Student: Which surface of the target does this binder cover?

Tutor: The target is the twitching motility protein PilT from Eubacteriales. The binder, an antibody Fv, is modelled over a helical patch and its neighbouring strands and loops. The structures and outcomes we discuss are all computed predictions, unverified by measurement.

Student: Here are the sequences, numbered sequentially along each chain rather than by an antibody scheme.

Target: MLDYISGQKGTGKTRILTETAVYTAEQSKGNIVFVEYGSKLSKFLPFSVRHINLDDYGISSAKQLYGFFAGLCAANYDLTDIFIDTTNCKGFCENSNIDDFIDILKNLSDSVGVDIHLALSDEYSEEISYTDVA

Starting binder: VH: QVQLVQSGAEVKKPGASVKVSCKGSGYTITDYNHHWVRQAPGQRLEWIGEISRNYGETYYNQKFKGRVTLTVDISASTAYMELSSLRSEDTAVYYCARNNGRIKLGSGMGVWGQGTLVTVSS VL: DVVMTQSPLSLPVTPGEPASISCRSSQSLFVFRRANLLNWYLQKPGQSPQLLIYGASNRASGVPDRFSGSGSGTDFTLKISRVEAEDVGVYYCMQDLLFPYTFGQGTKVEIK

Co-folded model of the target and the binder:
């Protein structure tokens, strides 16, 4: 299952995403991964949440991201949730249509049975919104 | 004993500023988020904003953006709310509150100050 | 902004009887299939608000078990199984999912 929150920078999206990851780690027996560009958020996550900085892997397209997460899921059968903060994204967001990105992650989620949770920038929306992609 | 103690009542003229203090005790102030909430006479509670334990980031109700500033003095264990360009409609009791637990998501505001009456009259 | 609507706004009660307060949000408060970001507060006469329920159904520390919260998505309920005289005051629901955080109108509970 894929869901996401969107809105302008500074609306609290990253905060909601990180705190949801912490909550999920306390409620779940599965493995939790938190993904961002950079390492700004690593200090807010417990050791039980695996932090990944996408800058370390040179990921700049939705196709590369799909392959990366597909590999992560294949290597870790106990993975239940991936939290992705794209609000500081540069190459990734510049190289991808947002709808195609959502479709690719939805297909991954359905294929491997992992829940994927996103924070996305929407420079045209002053209010944060939540979307559950069925 | 976890406690929030606020500064005393204030009377202000329109156009002035007010700075309300909120001293926290019994906990480390940087471990929790703090909120400011007001209540005009006979009205519902209204959230003003939040200052995060993480990096001291601030989030404001847009109704007050440009007029409100939230800060924390770590060495004094004290949170502050400053509201400028006061209007008669700003007459209210102002509360500080702390999150119930370290995990913010769904934890609510578990500890409240006693409230500070701010009266704005000409 | 998320609009929180409480019903009833005034609730006269007889001690020992049950009471129920409804809260509806203008959009779902169930996020990431993990939590309903809905809280309940009681403001007793002349006092600061106090947290009763967080995450729709979790009682805050020290809150009597006669208080219970339920609901999901947009519809939430606070129940008091056996009202006591000390339960008088104004009850507020609040959402803490989307900025600005918003409160309901309040439900004034009074003894008949």

Is VH Y55→F/E57→A with VL F30→R/F32→M predicted to be deleterious to binding?

Tutor: Yes, deleterious. These substitutions remove a hydroxyl and a negative charge from CDR-H2 and two aromatic rings from CDR-L1. Neither this mutant nor the start can be placed reliably on the target, so contacts cannot explain the result. The start remains the incumbent, our best design so far.

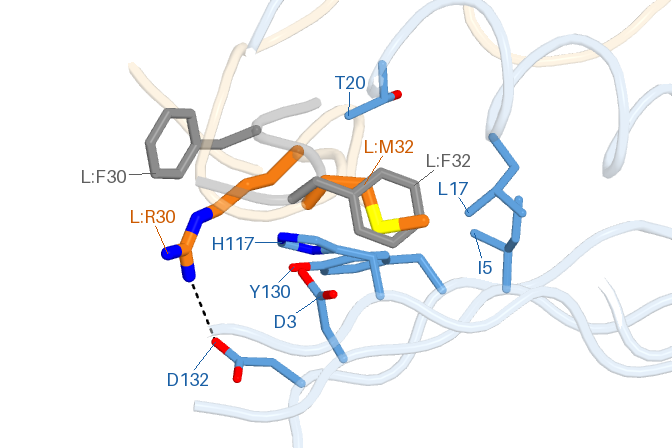
VL F32→M/F30→R with target I5, L17, H117 and Y130, showing old side chains in gray, new ones in orange and target residues in blue. Only one of the repeated predictions is pictured each time, with dashes for its possible hydrogen bonds; the text counts only contacts that most of the models share.

Student: Good or bad for predicted binding: VL R34→K?

Tutor: Very good, and it becomes the incumbent. The binder now has a defined pose, in which this CDR-L1 lysine lies against target T20, Y23 and T24 and forms a salt bridge with target D81. Both side chains are positive, so lysine's smaller tip may simply fit better than arginine's broad one.

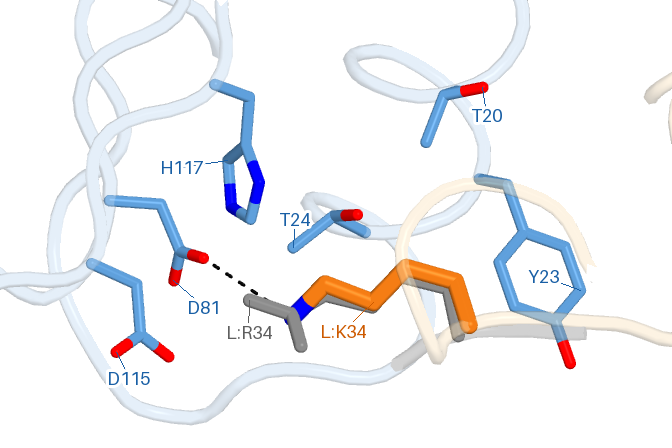
VL R34→K with target T20, Y23, T24 and D81.

Student: Is VH Y55→F/I103→F/K104→P with VL K34→R predicted to improve on the incumbent?

Tutor: No, it is a large step backward. In the incumbent, VH Y55 touches target K43, VH I103 touches target V22, and VH K104 has no consistent partner. The mutant has no dependable pose. Undoing the helpful VL lysine is a natural suspect, though extra bulk and a proline in CDR-H3 could also contribute.

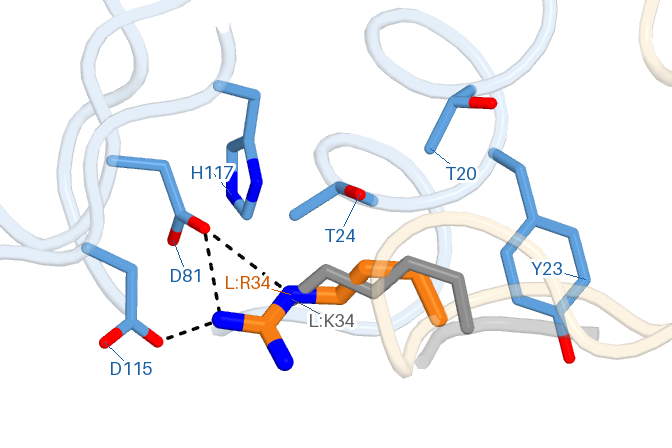
VL K34→R with target T20, Y23, T24 and D81.

Student: Does VH Y55→F alone raise, lower or preserve modelled binding?

Tutor: It preserves it, so the incumbent stays. The CDR-H2 ring still meets target K43 and adds target F44, while the VL F32 backbone gains a hydrogen bond to target Y130. The tyrosine hydroxyl seems dispensable in this background.

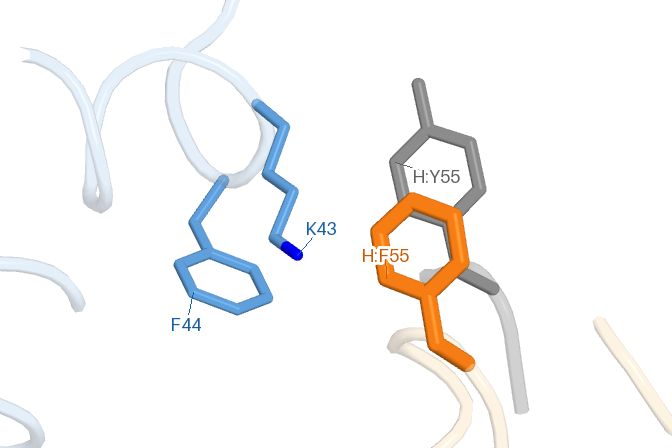
VH Y55→F with target K43 and F44.

Student: Is VH Y55→A/L105→F with VL Q27→I/R33→P likely to hurt the interaction?

Tutor: Yes, it is predicted to hurt badly. In the incumbent, VH Y55 meets target K43, VH L105 rests on target E19, T20 and Y23, and VL R33 touches target M1 and pairs with target D132. VL Q27 has no lasting contact. The mutant's placement is uncertain, perhaps through disrupted packing and a lost charge, but no single substitution can be blamed.

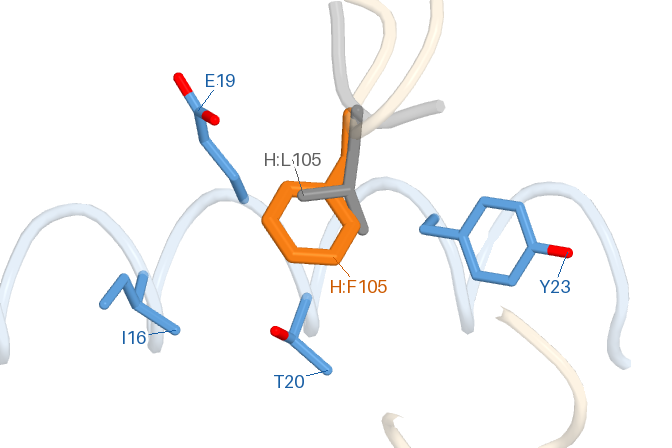
VH L105→F with target I16, E19, T20 and Y23.

Student: Does VH N54→Y leave predicted affinity intact?

Tutor: Predicted affinity actually increases, and the substitution is carried forward. Both side chains at this CDR-H2 position touch target F44, but a ring probably complements that aromatic surface better. Nearby, VH E50 gains a salt bridge with target R15, and VH Y55 leaves target K43 to lie against target R15 and hydrogen-bond to target E19.

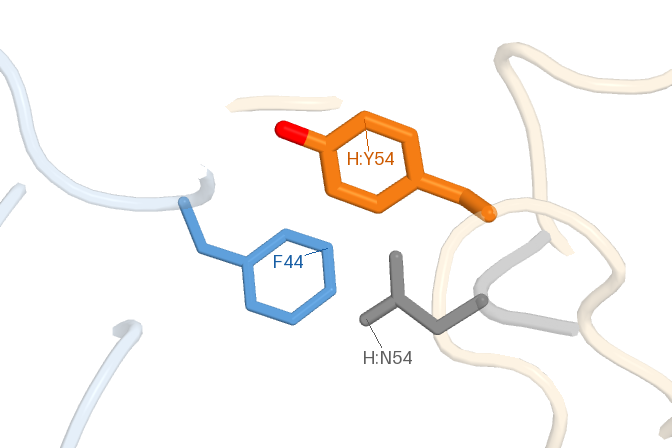
VH N54→Y with target F44, the old binder laid onto the new pose.

Student: Is VL Q27→K/F30→Q/L98→H/Y101→F expected to be deleterious?

Tutor: No, it is predicted to be advantageous, and all four substitutions enter the incumbent. In CDR-L1, VL K27 forms a salt bridge with target E127 where glutamine has no regular partner, and VL residue 30 only grazes target Y130 either way. In CDR-L3, VL H98 trades leucine's packing against target I128 for light contact with target E127 and I128, while VL F101 gives up a hydrogen bond to target R15.

Elsewhere, VL R33 gains a hydrogen bond to target T24, and VH L105 moves from target T20 and Y23 to I16. The new charge pair is a plausible contributor, but its effect is not isolated.

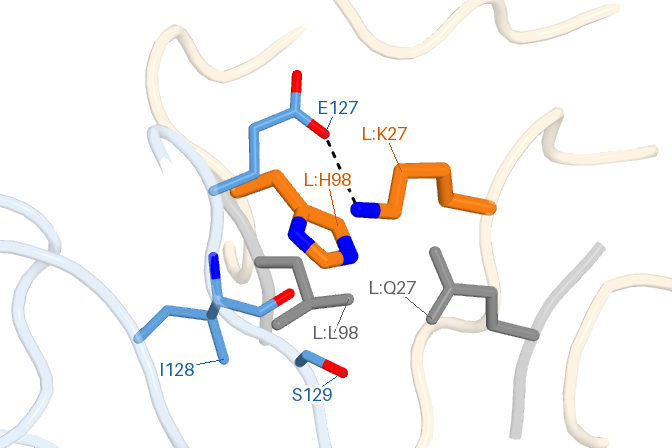
VL L98→H/Q27→K with target E127, I128 and S129.

Student: Is VH I103→D good or bad for modelled binding?

Tutor: Very bad. This CDR-H3 position still touches target V22, but now sets a carboxylate against a hydrophobic side chain, probably at a cost in lost hydration. VH E50 and VH Y55 also lose their contacts with target R15.

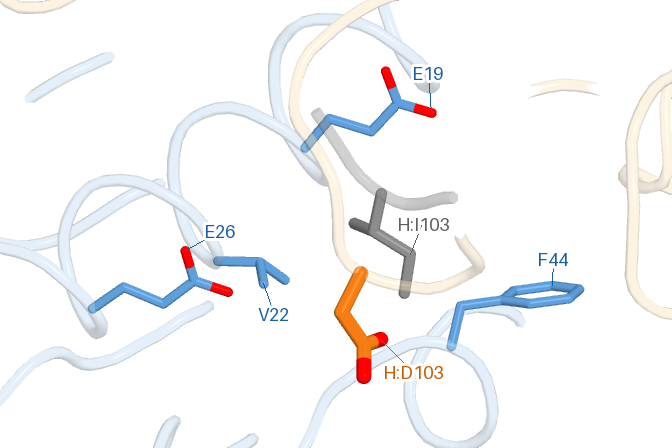
VH I103→D with target E19, V22, E26 and F44.

Student: Would VL Q30→F be an improvement on the incumbent?

Tutor: No, it is a predicted step backward, which supports keeping glutamine. Either residue merely brushes target Y130, so the cause may be indirect. Despite some gains elsewhere, VL R33 loses its hold on target T20 and T24, including the hydrogen bond.

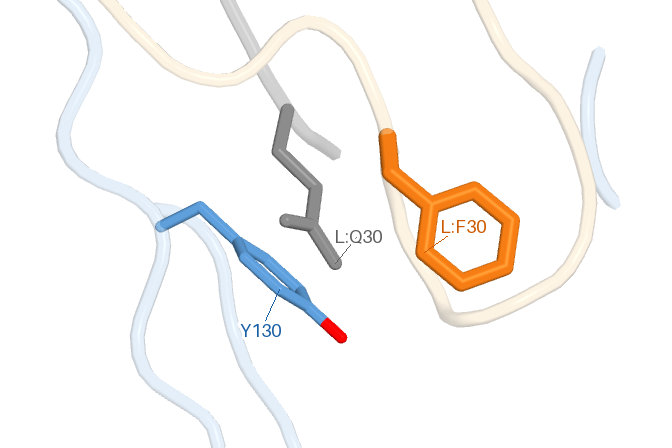
VL Q30→F with target Y130.

Student: Does VL V31→T raise, lower or preserve computed binding?

Tutor: It lowers it sharply. This CDR-L1 valine only skims target Y130, and threonine skims target I5, I16 and Y130, so direct contacts explain little. A hydroxyl replacing a methyl may unsettle the loop and the binder's seating, since VH E50 loses target R15 and VH Y55 loses both that contact and its hydrogen bond to target E19.

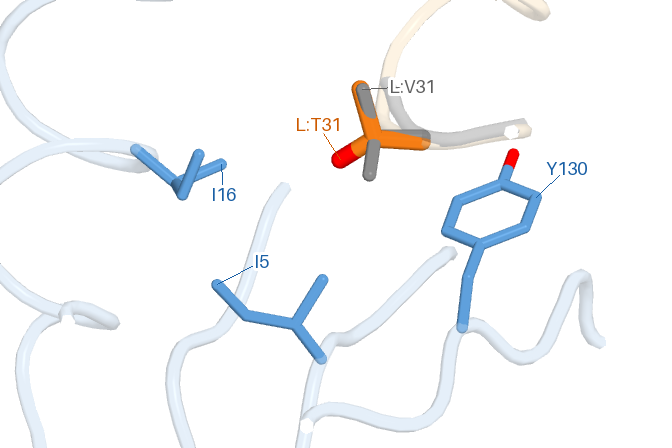
VL V31→T with target I5, I16 and Y130.

Student: Is VL F99→R likely to hurt the interaction?

Tutor: No, the predicted interaction stays about the same, and the incumbent stands. This CDR-L3 position stops resting on target T11 and brings a positive charge near target R15. Meanwhile VH E57 gains a salt bridge with that same target arginine, which may offset the repulsion.

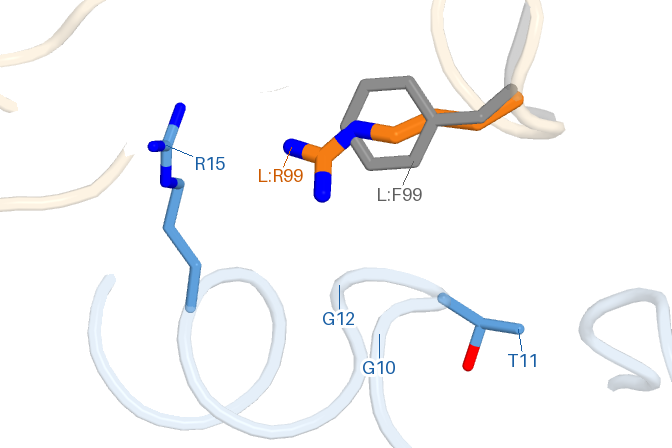
VL F99→R with target G10, T11, G12 and R15.

Student: Does VL L97→D leave expected affinity intact?

Tutor: No, expected affinity drops. The CDR-L3 leucine lightly touches target I16 and I128, whereas aspartate contacts and hydrogen-bonds to target Y130. However, VH I103 loses target V22, and both VH L105 and VL F32 lose target I16. The new bond apparently cannot repay the lost hydrophobic packing.

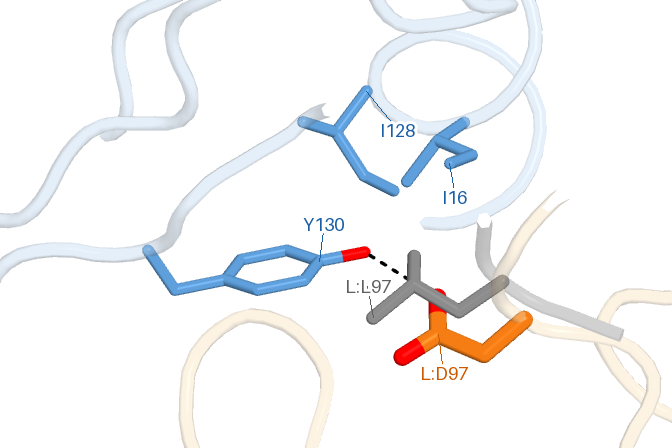
VL L97→D with target I16, I128 and Y130.

Student: Is VL F101→Y deleterious in the predictions?

Tutor: No, it is neutral, so phenylalanine stays. Restoring the hydroxyl turns a faint contact with target R15 into a hydrogen bond. Such bonds compete with water, which may explain why there is no clear gain.

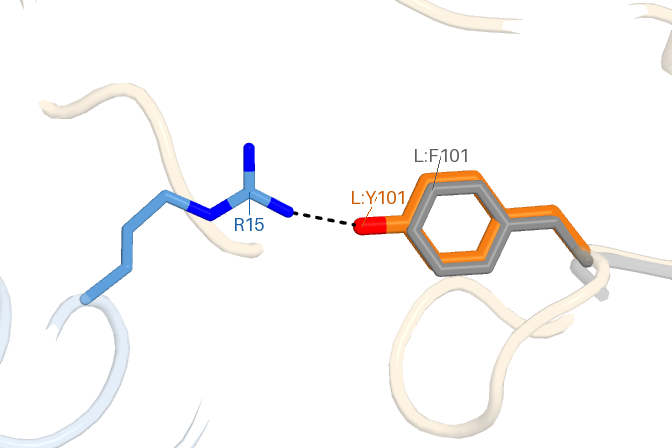
VL F101→Y with target R15.

Student: Good or bad for predicted binding: VH N100→G with VL K27→Q/R33→S/F99→P?

Tutor: Very bad. VL Q27 loses the salt bridge with target E127, and VL P99 loses target T11. VL S33 exchanges arginine's contacts with target T20, Y23 and T24 for a backbone hydrogen bond to target Y130. VH residue 100 has no stable contact either way, though glycine could loosen CDR-H3. The whole binder shifts and VH E50 parts from target R15, so the blame cannot be apportioned.

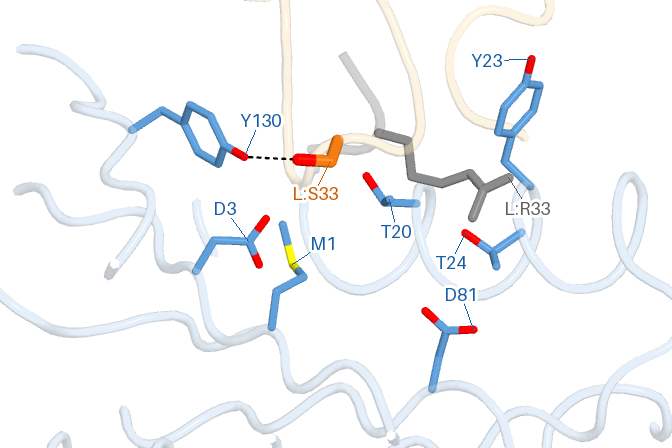
VL R33→S with target T20, Y23, T24 and Y130.

Student: Does VL R33→L raise, lower or preserve modelled binding?

Tutor: It preserves it, leaving the incumbent unchanged. Leucine still lies against target T20 and Y23, although the contact and hydrogen bond with target T24 disappear. This suggests that arginine's hydrocarbon stem matters more here than its charge.

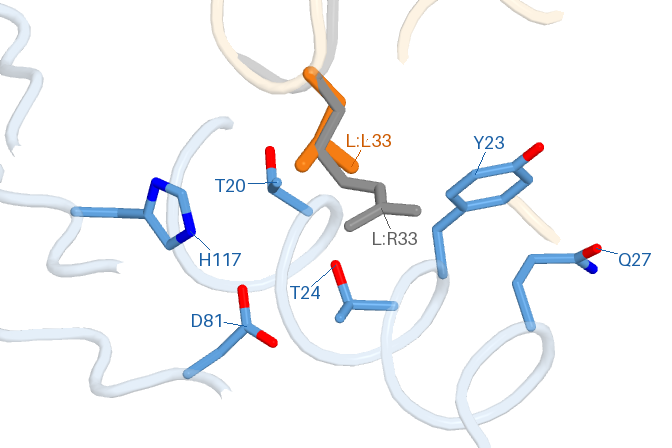
VL R33→L with target T20, Y23 and T24.

Student: Which design is best overall?

Tutor: The one carrying VH N54→Y and VL Q27→K/F30→Q/R34→K/L98→H/Y101→F. It is predicted to bind far better than the start, with a confidently modelled interface.

Final binder: VH: QVQLVQSGAEVKKPGASVKVSCKGSGYTITDYNHHWVRQAPGQRLEWIGEISRYYGETYYNQKFKGRVTLTVDISASTAYMELSSLRSEDTAVYYCARNNGRIKLGSGMGVWGQGTLVTVSS VL: DVVMTQSPLSLPVTPGEPASISCRSSKSLQVFRKANLLNWYLQKPGQSPQLLIYGASNRASGVPDRFSGSGSGTDFTLKISRVEAEDVGVYYCMQDLHFPFTFGQGTKVEIK

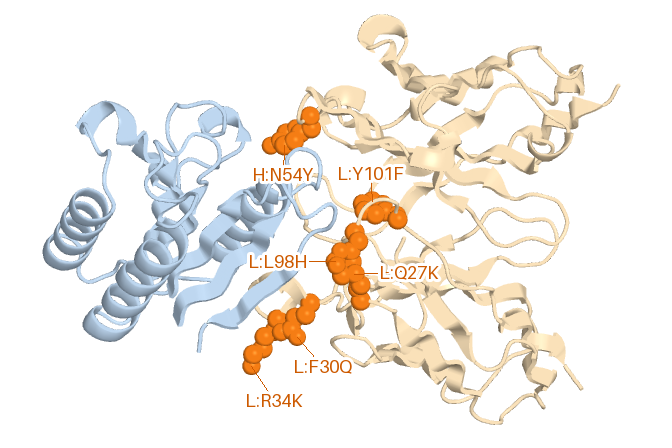
The whole final complex, with the target pale blue, the binder pale orange and side chains that differ from the start as orange spheres.

Student: What does this target want from a binder?

Tutor: The predictions favor hydrophobic packing flanked by complementary charges. VL F32 nestles among target residues including I5, I16, L17, H117 and Y130. VH I103 covers target V22, VH L105 meets target I16 and E19, and the rings of VH Y54 and VH Y55 meet target F44, with the latter also hydrogen-bonding to target E19. Acidic VH E50 pairs with target R15, and basic VL K27 with target E127.

They also favor lysine over arginine at VL 34 and glutamine over phenylalanine at VL 30, although neither is among the final design's main contacts. VL 33 accepts arginine or leucine against target T20 and Y23, VL 99 accepts phenylalanine or arginine, and VL 101 accepts phenylalanine or tyrosine. They disfavor aspartate at VH 103 or VL 97 and threonine at VL 31, so those positions look best kept nonpolar, even where their direct contact is slight.